A cysteine sits at the heart of this site, making a backbone-to-backbone hydrogen bond with the antibody while heavy-chain side chains gather around it. The target is a formyltransferase domain-containing protein from Campylobacter, possibly just one domain of it, and the binder is an Fv.

Target sequence: MNEVKEIFVSIGRDDINESMGSLLSCGVIDSMDIMALVSAIENRYKKSLDAQFITRDSFESFEAIKDMIDRAFGS

Starting design: VH: QVQLVQSGAEVKKPGASVKVSCKASGYTFTLHAMHWVRQAPGQGLEWMGRINPETGNTKYAPRLQDRVTMTRDTSTSTVYMELSSLRSEDTAVYYCARYYLGGFDYWGQGTTVTVSS VL: DVVMTQSPLSLPVTLGQPASISCKSSQSLVDILGFILLNWFQQRPGQSPRRLIYWGSERVSGVPDRFSGSGSGTDFTLKISRVEAEDVGVYYCMQSDPAPYTFGQGTRLEIK

Predicted structure:
Amino acid sequence: MNEVKEIFVSIGRDDINESMGSLLSCGVIDSMDIMALVSAIENRYKKSLDAQFITRDSFESFEAIKDMIDRAFGS
Amino acid sequence: QVQLVQSGAEVKKPGASVKVSCKASGYTFTLHAMHWVRQAPGQGLEWMGRINPETGNTKYAPRLQDRVTMTRDTSTSTVYMELSSLRSEDTAVYYCARYYLGGFDYWGQGTTVTVSS
Amino acid sequence: DVVMTQSPLSLPVTLGQPASISCKSSQSLVDILGFILLNWFQQRPGQSPRRLIYWGSERVSGVPDRFSGSGSGTDFTLKISRVEAEDVGVYYCMQSDPAPYTFGQGTRLEIK
């Protein structure tokens, strides 16, 4: 969870906290934020994030983002 | 039931400011972004901006960004929109609107602001 | 800014007949996630707008099934299969990504 917070801060969204949910559904973040998050994630892990992982559900919370990173880049 | 209840009608002179309130009830206030949209008499709809009610973070329409300020009070579940340096062209009905699933699912009743000499 | 162009701007319809409203955007409304960021609203005389359709084609719960949305990319259509007296009002399309959000000019539906 700390790494997801660092990623949000790096895109200028230090206002987003781990207690928040439904980030995209309720308009807390938008598709520009998602584009910036994808770029920041790829830069942090030095790997391309496959389009199959770039879904609405993947960006609704810190937990969802962390799970997406683990599925995309783990094992 | 989700409700958005706005403050009453305002009559202002050019150069003045107006502050419109929107009180939310029936849902967790801090979870949904709140937007403001206005409609000049006999005209279409114009998006003004939005506020994240959890943090107070804002984004404004570029045409209005030097004159509009949006704030909120989480203890009363209320958002505010203030428009300064009013002109006759700012005469409109002002709506607050809750964001959900790609657009606005609930709207306030509207607040008429009239700017006249 | 994304320009939203509606046609027709005035739509007189006989009760019980179909109505069709076009909305064209100056750029694609499909976001990076594959969702269509287009909404349709109805504004009855003297009332606040009411959402009918989101994501281009998803009908809001409680909206009659005679309303349907279709289209993709830049060309969108709202259809009313059988117009009723309560359908009188102005219909707006709106794009919701990117900011600033922009609306079509509105289509005034009237019973002739």

Numbering is sequential along each chain and follows no antibody scheme. All structures here are predicted, and the binding outcomes are computed from them, not measured. Each step starts from the best design so far, called the parent.

## Step 1: VL 35

The edit is VL phenylalanine 35 to threonine, replacing a ring that rests against target Arg56. Compared with the parent, the variant shows a gain in predicted affinity and is carried forward. Thr35 still touches Arg56 and adds a hydrogen bond to it, while VH Lys59 gains a salt bridge to target Asp30. A small polar group may suit the arginine better.

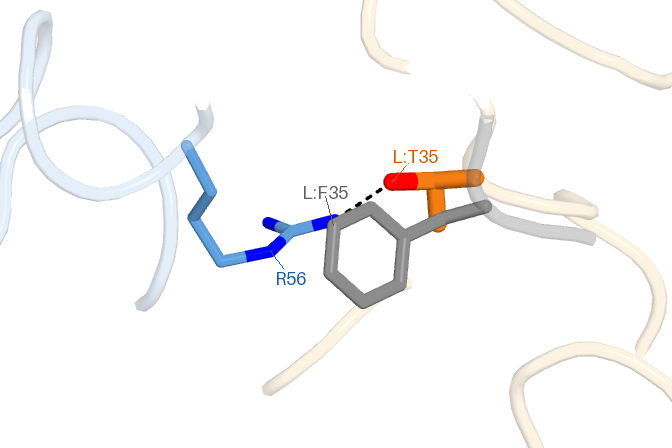
VL phenylalanine 35 (gray) to threonine (orange), beside target Arg56 (blue). In every panel, a dashed line is a polar contact in that particular model; the text follows the consensus of the predictions, so the two can differ.

## Step 2: VH 50 and VL 32

VH arginine 50 to tyrosine comes with VL isoleucine 32 to tyrosine. Arg50 sits near the like-charged target Arg13, and Ile32 touches target Ile34 and Met35. Modelled binding is weaker than in the parent. Tyr50 finds no steady partner, Tyr32 additionally reaches target Val38 and Ile54, and the VH Lys59 salt bridge disappears. Either edit could be responsible.

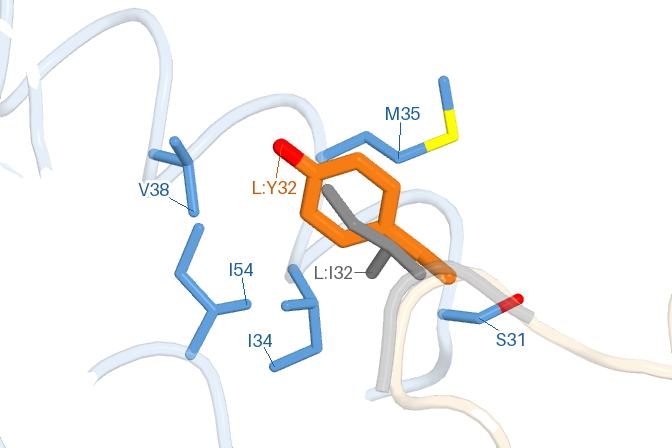
VL isoleucine 32 to tyrosine, with target Ile34, Met35, Val38 and Ile54.

## Step 3: VH 32

VH histidine 32 to valine changes a CDR-H1 residue lying against target Cys26. In the prediction, this appears to impair binding. Valine touches Cys26 too, so the contacts alone don't explain the loss.

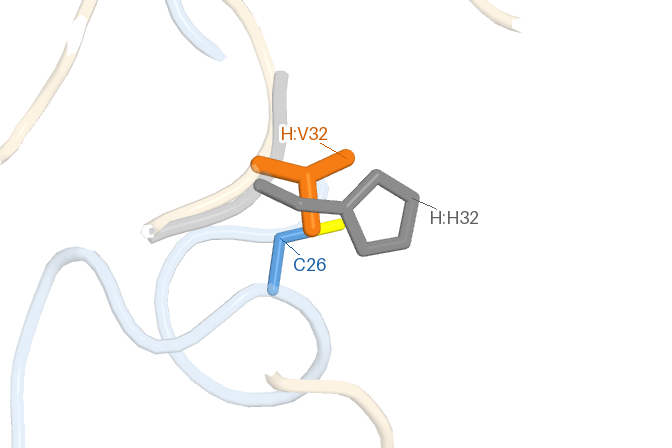
VH histidine 32 to valine, beside target Cys26.

## Step 4: VH 101 and VL 33

The edits are VH leucine 101 to methionine and VL leucine 33 to aspartate. Leu101 touches target Ser25 and shares a backbone hydrogen bond with it; Leu33 nestles among target Ile34, Ile54, Thr55, Arg56 and Phe59. Placed in the parent, the pair shifts predicted binding sharply for the worse.

Met101 keeps only the backbone bond. Asp33 holds Thr55 and Arg56, bonding to the latter's backbone, but loses the hydrophobic partners. Arg56 gains a salt bridge with VL Asp31 while losing its VL Thr35 hydrogen bond and VL Trp55 contact, and VL Ile32 leaves target Met35. Putting charge in a greasy patch is a plausible cost, though neither edit is isolated.

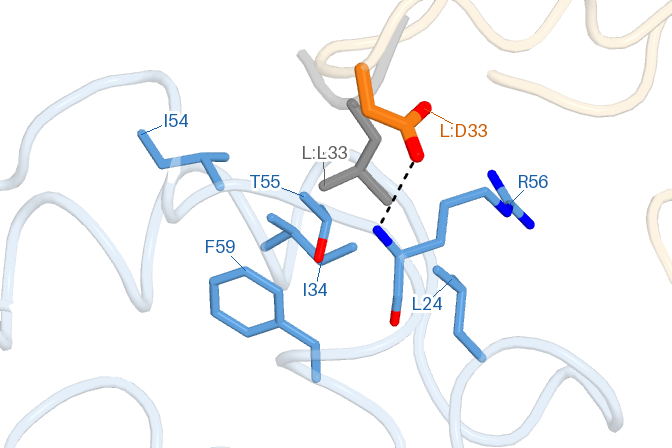
VL leucine 33 to aspartate, with target Ile34, Ile54, Thr55, Arg56 and Phe59.

## Step 5: VH 54

VH glutamate 54 to tyrosine alters a CDR-H2 contact with target Met20. It is expected to weaken binding. Tyrosine keeps that contact and adds a hydrogen bond to target Ser19, so the cause is unclear. An extra hydrogen bond doesn't guarantee a better design.

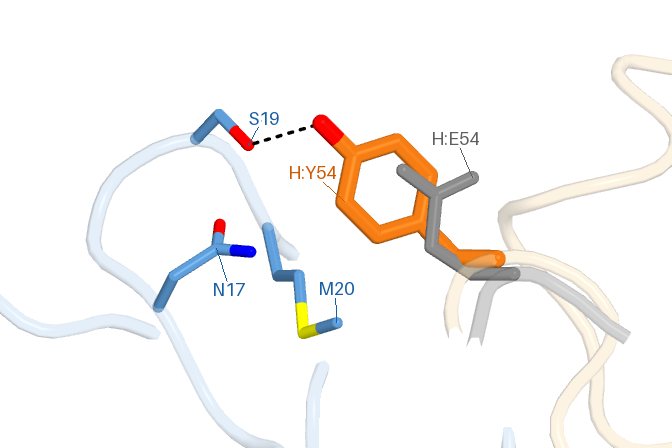
VH glutamate 54 to tyrosine, near target Asn17, Ser19 and Met20.

## Step 6: VH 101

VH leucine 101 to serine shortens the CDR-H3 residue that meets target Ser25. The prediction is a binder likely looser than the parent. The backbone bond survives without the packing against Ser25. That contact need not be the cause; so short a side chain may simply support the loop less well.

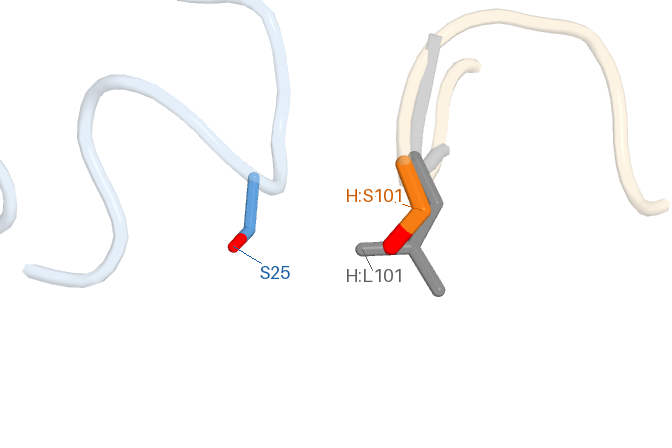
VH leucine 101 to serine, beside target Ser25.

## Step 7: VL 33

VL leucine 33 to arginine changes the CDR-L1 residue tucked among target Ile34, Ile54, Thr55, Arg56 and Phe59. Against the parent, it shows a large loss of predicted affinity. No reliable binding pose emerges, so its contacts can't be read. A long cation probably fits poorly among hydrophobic groups and beside another arginine.

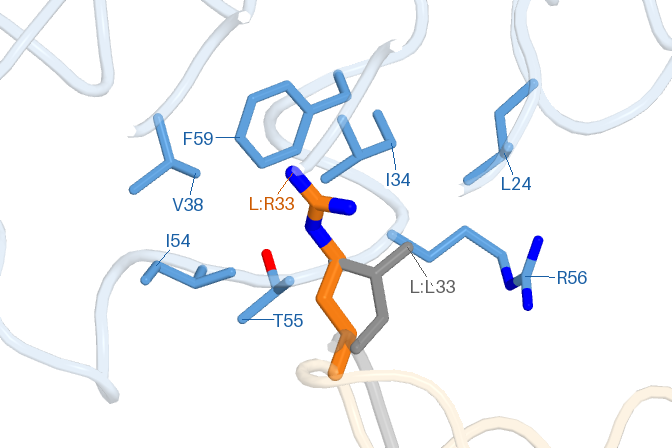
VL leucine 33 to arginine, laid onto the parent's pose near target Ile34, Ile54, Arg56 and Phe59.

## Step 8: VH 32 and VL 33

VH histidine 32 to isoleucine, at target Cys26, is paired with VL leucine 33 to phenylalanine, in the patch around target Ile34 and Ile54. In this variant, computed binding is far weaker than in the parent. Ile32 still meets Cys26, and Phe33 keeps leucine's partners while adding target Leu24. Target Arg56 gains a salt bridge with VL Asp31 but loses VL Trp55. The ring may crowd the patch, although the VH edit could contribute.

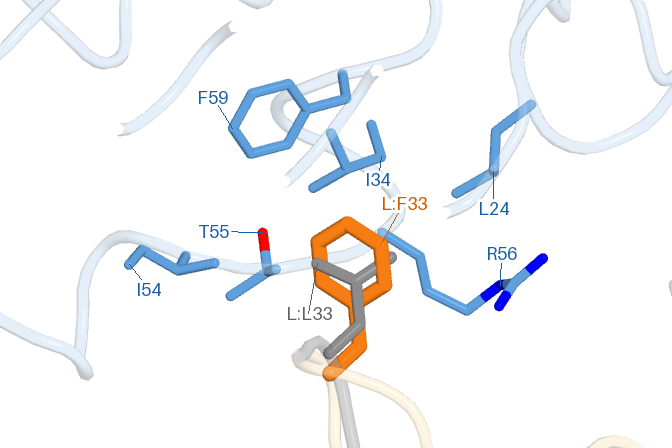
VL leucine 33 to phenylalanine, with target Leu24, Ile34, Ile54, Arg56 and Phe59.

## Step 9: VH 99

VH tyrosine 99 to arginine replaces a CDR-H3 ring lying across target Ser25, Cys26 and Gly27. This appears to impair modelled binding severely. Arginine keeps Cys26 and Gly27 but loses Ser25. A flat ring likely covers this stretch better than a flexible, charged chain.

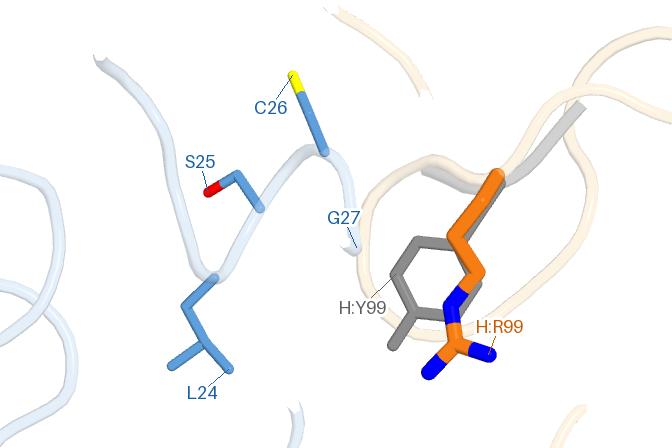
VH tyrosine 99 to arginine, with target Leu24 through Gly27.

## Step 10: VH 101

VH leucine 101 to glutamate puts an acid at the contact with target Ser25. It leaves predicted binding about where it was, and the parent stays. Like serine, glutamate keeps the backbone bond and loses the packing, so that packing looks dispensable. Side-chain length may be what separates the two.

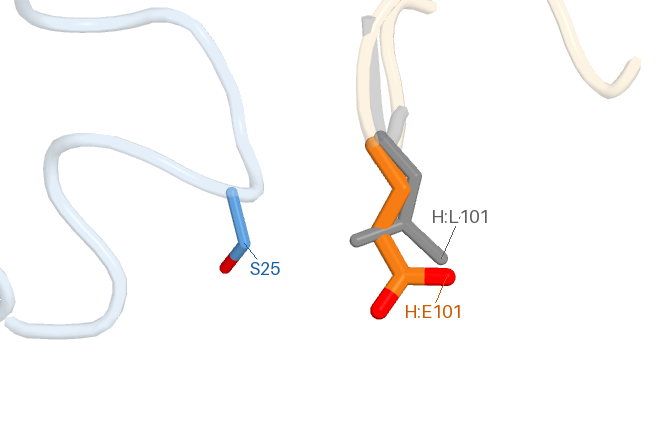
VH leucine 101 to glutamate, beside target Ser25.

## Step 11: VL 32

VL isoleucine 32 to tryptophan enlarges the residue resting on target Ile34 and Met35. It is expected to weaken binding greatly. Tryptophan retains only Met35, suggesting that it is too bulky to settle against this helix.

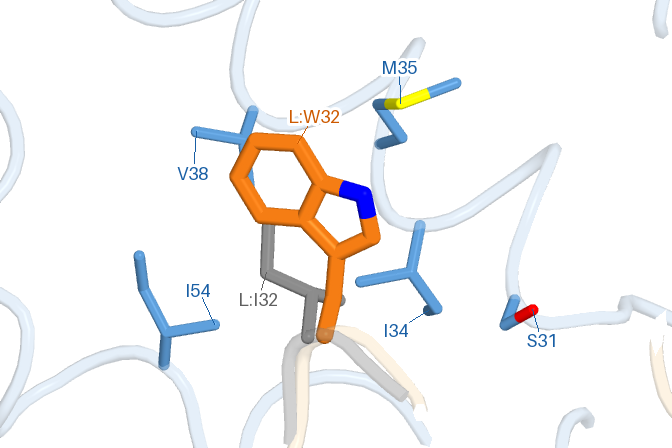
VL isoleucine 32 to tryptophan, with target Ile34, Met35, Val38 and Ile54.

## Step 12: VH 55

VH threonine 55 to asparagine changes a CDR-H2 residue touching target Asp15. Predicted binding is roughly on par with the parent, which is retained. Asparagine trades the packing for a hydrogen bond to the Asp15 backbone, apparently an even exchange.

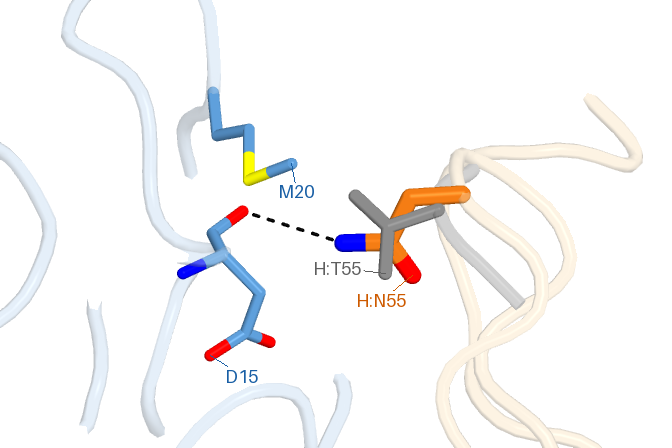
VH threonine 55 to asparagine, near target Asp15 and Met20.

## Step 13: VH 31

VH leucine 31 to tyrosine replaces a CDR-H1 residue that only grazes target Gly21, Cys26 and Val28. Relative to the parent, the variant loses predicted affinity. Tyrosine brushes target Ser19, Cys26 and Val28, and such faint contacts offer no clear explanation.

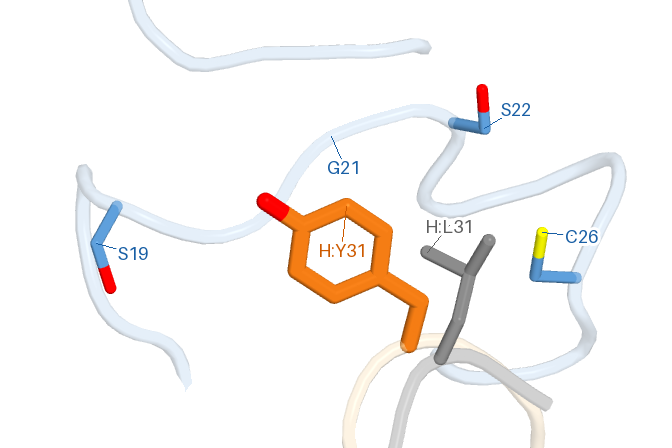
VH leucine 31 to tyrosine, near target Ser19, Gly21, Ser22 and Cys26.

## Step 14: VL 31 and VL 33

VL aspartate 31 to leucine accompanies VL leucine 33 to histidine. Asp31 touches and hydrogen-bonds to target Ser31, while Leu33 occupies the patch around target Ile34 and Ile54. Modelled binding is much weaker than in the parent. The antibody can't be placed with confidence. Removing a hydrogen-bonding group, introducing a polar ring, or both could be to blame.

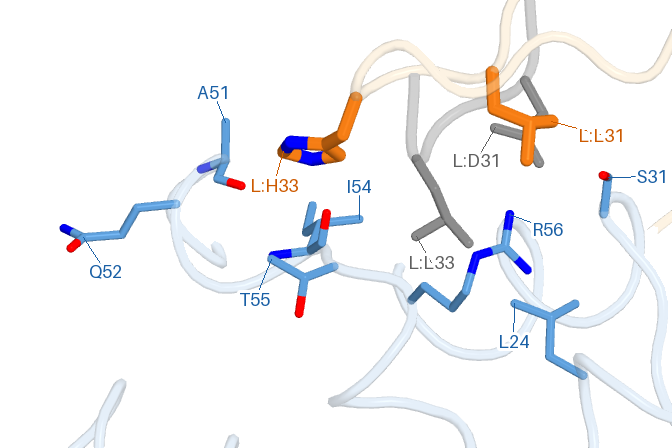
VL aspartate 31 to leucine and leucine 33 to histidine, laid onto the parent's pose near target Ser31, Ile54, Thr55 and Arg56.

## Step 15: VL 33

VL leucine 33 to threonine trims the side chain touching target Ile34, Ile54, Thr55, Arg56 and Phe59. The edit shifts predicted binding favorably, and this variant becomes the parent. Threonine keeps all those partners except Phe59. VL Asp97 now packs against target Ser31, though VL Thr35 loses its hydrogen bond to Arg56. A compact, uncharged residue may let the loop seat more comfortably.

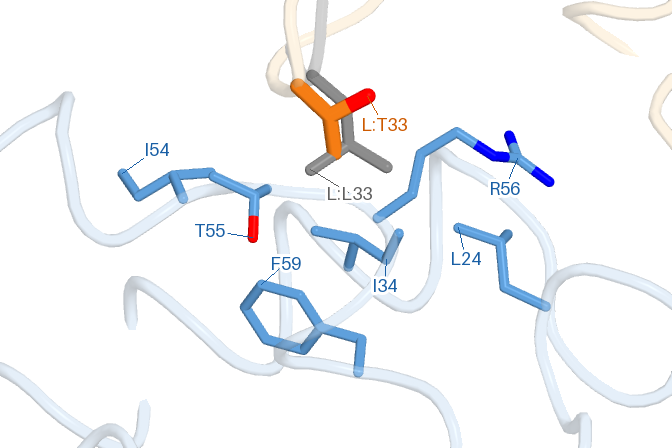
VL leucine 33 to threonine, with target Ile34, Ile54, Thr55, Arg56 and Phe59.

## Step 16: VL 97 and VL 98

In CDR-L3, VL aspartate 97 to isoleucine comes with VL proline 98 to glutamine. Asp97 touches and hydrogen-bonds to target Ser31; Pro98 has no consistent partner. The pair is expected to improve binding, and both edits are kept. Ile97 only skims target Ser31 and Met32, Gln98 rests on Met32, and VL Ile32 reaches target Val38. New packing or a loop freed from proline may help, but neither edit can be credited alone.

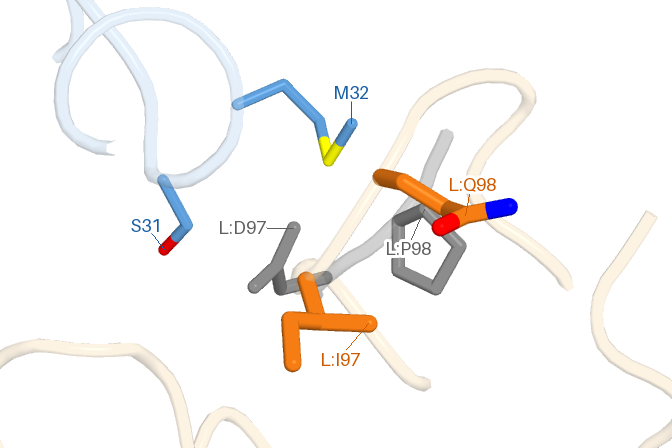
VL aspartate 97 to isoleucine and proline 98 to glutamine, with target Ser31 and Met32.

## What the target wants

The best design carries VL Thr33, Thr35, Ile97 and Gln98, with VH unchanged. Its predicted binding is far better than the starting design's, and its interface is confidently modelled.

Final design: VH: QVQLVQSGAEVKKPGASVKVSCKASGYTFTLHAMHWVRQAPGQGLEWMGRINPETGNTKYAPRLQDRVTMTRDTSTSTVYMELSSLRSEDTAVYYCARYYLGGFDYWGQGTTVTVSS VL: DVVMTQSPLSLPVTLGQPASISCKSSQSLVDITGTILLNWFQQRPGQSPRRLIYWGSERVSGVPDRFSGSGSGTDFTLKISRVEAEDVGVYYCMQSIQAPYTFGQGTRLEIK

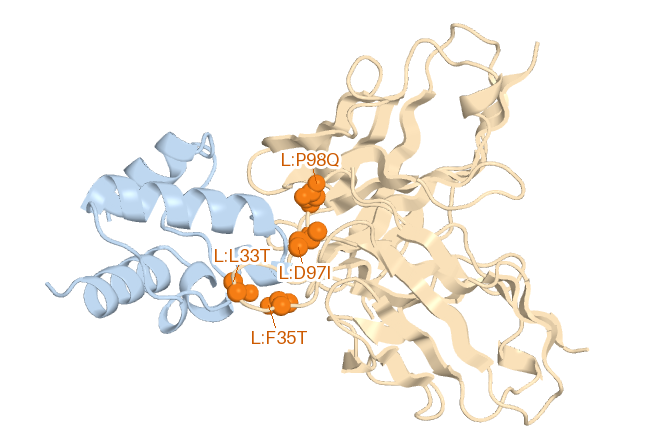
The final complex, with the target pale blue, the binder pale orange and side chains that differ from the start as orange spheres.

The predictions favor a heavy chain that grips target Ser25 to Gly27, using backbone hydrogen bonds from VH Ala33 and Leu101 and ring contacts from VH His32, Tyr99 and Tyr100. Avoid valine at VH 32, tyrosine at VH 31 or 54, and especially arginine at VH 99. VH 101 accepts leucine or glutamate but does worse with serine, and VH 55 takes threonine or asparagine.

On the light chain, they favor modest, uncharged side chains facing target Ile34, Ile54 and Arg56: isoleucine at VL 32 and threonine at VL 33 and 35. Near target Met32, VL Ile97 and Gln98 are favored as a pair. Avoid large aromatics at VL 32 and charge or rings at VL 33. The evidence is firmest against VL Trp32 and Arg33, each tested alone.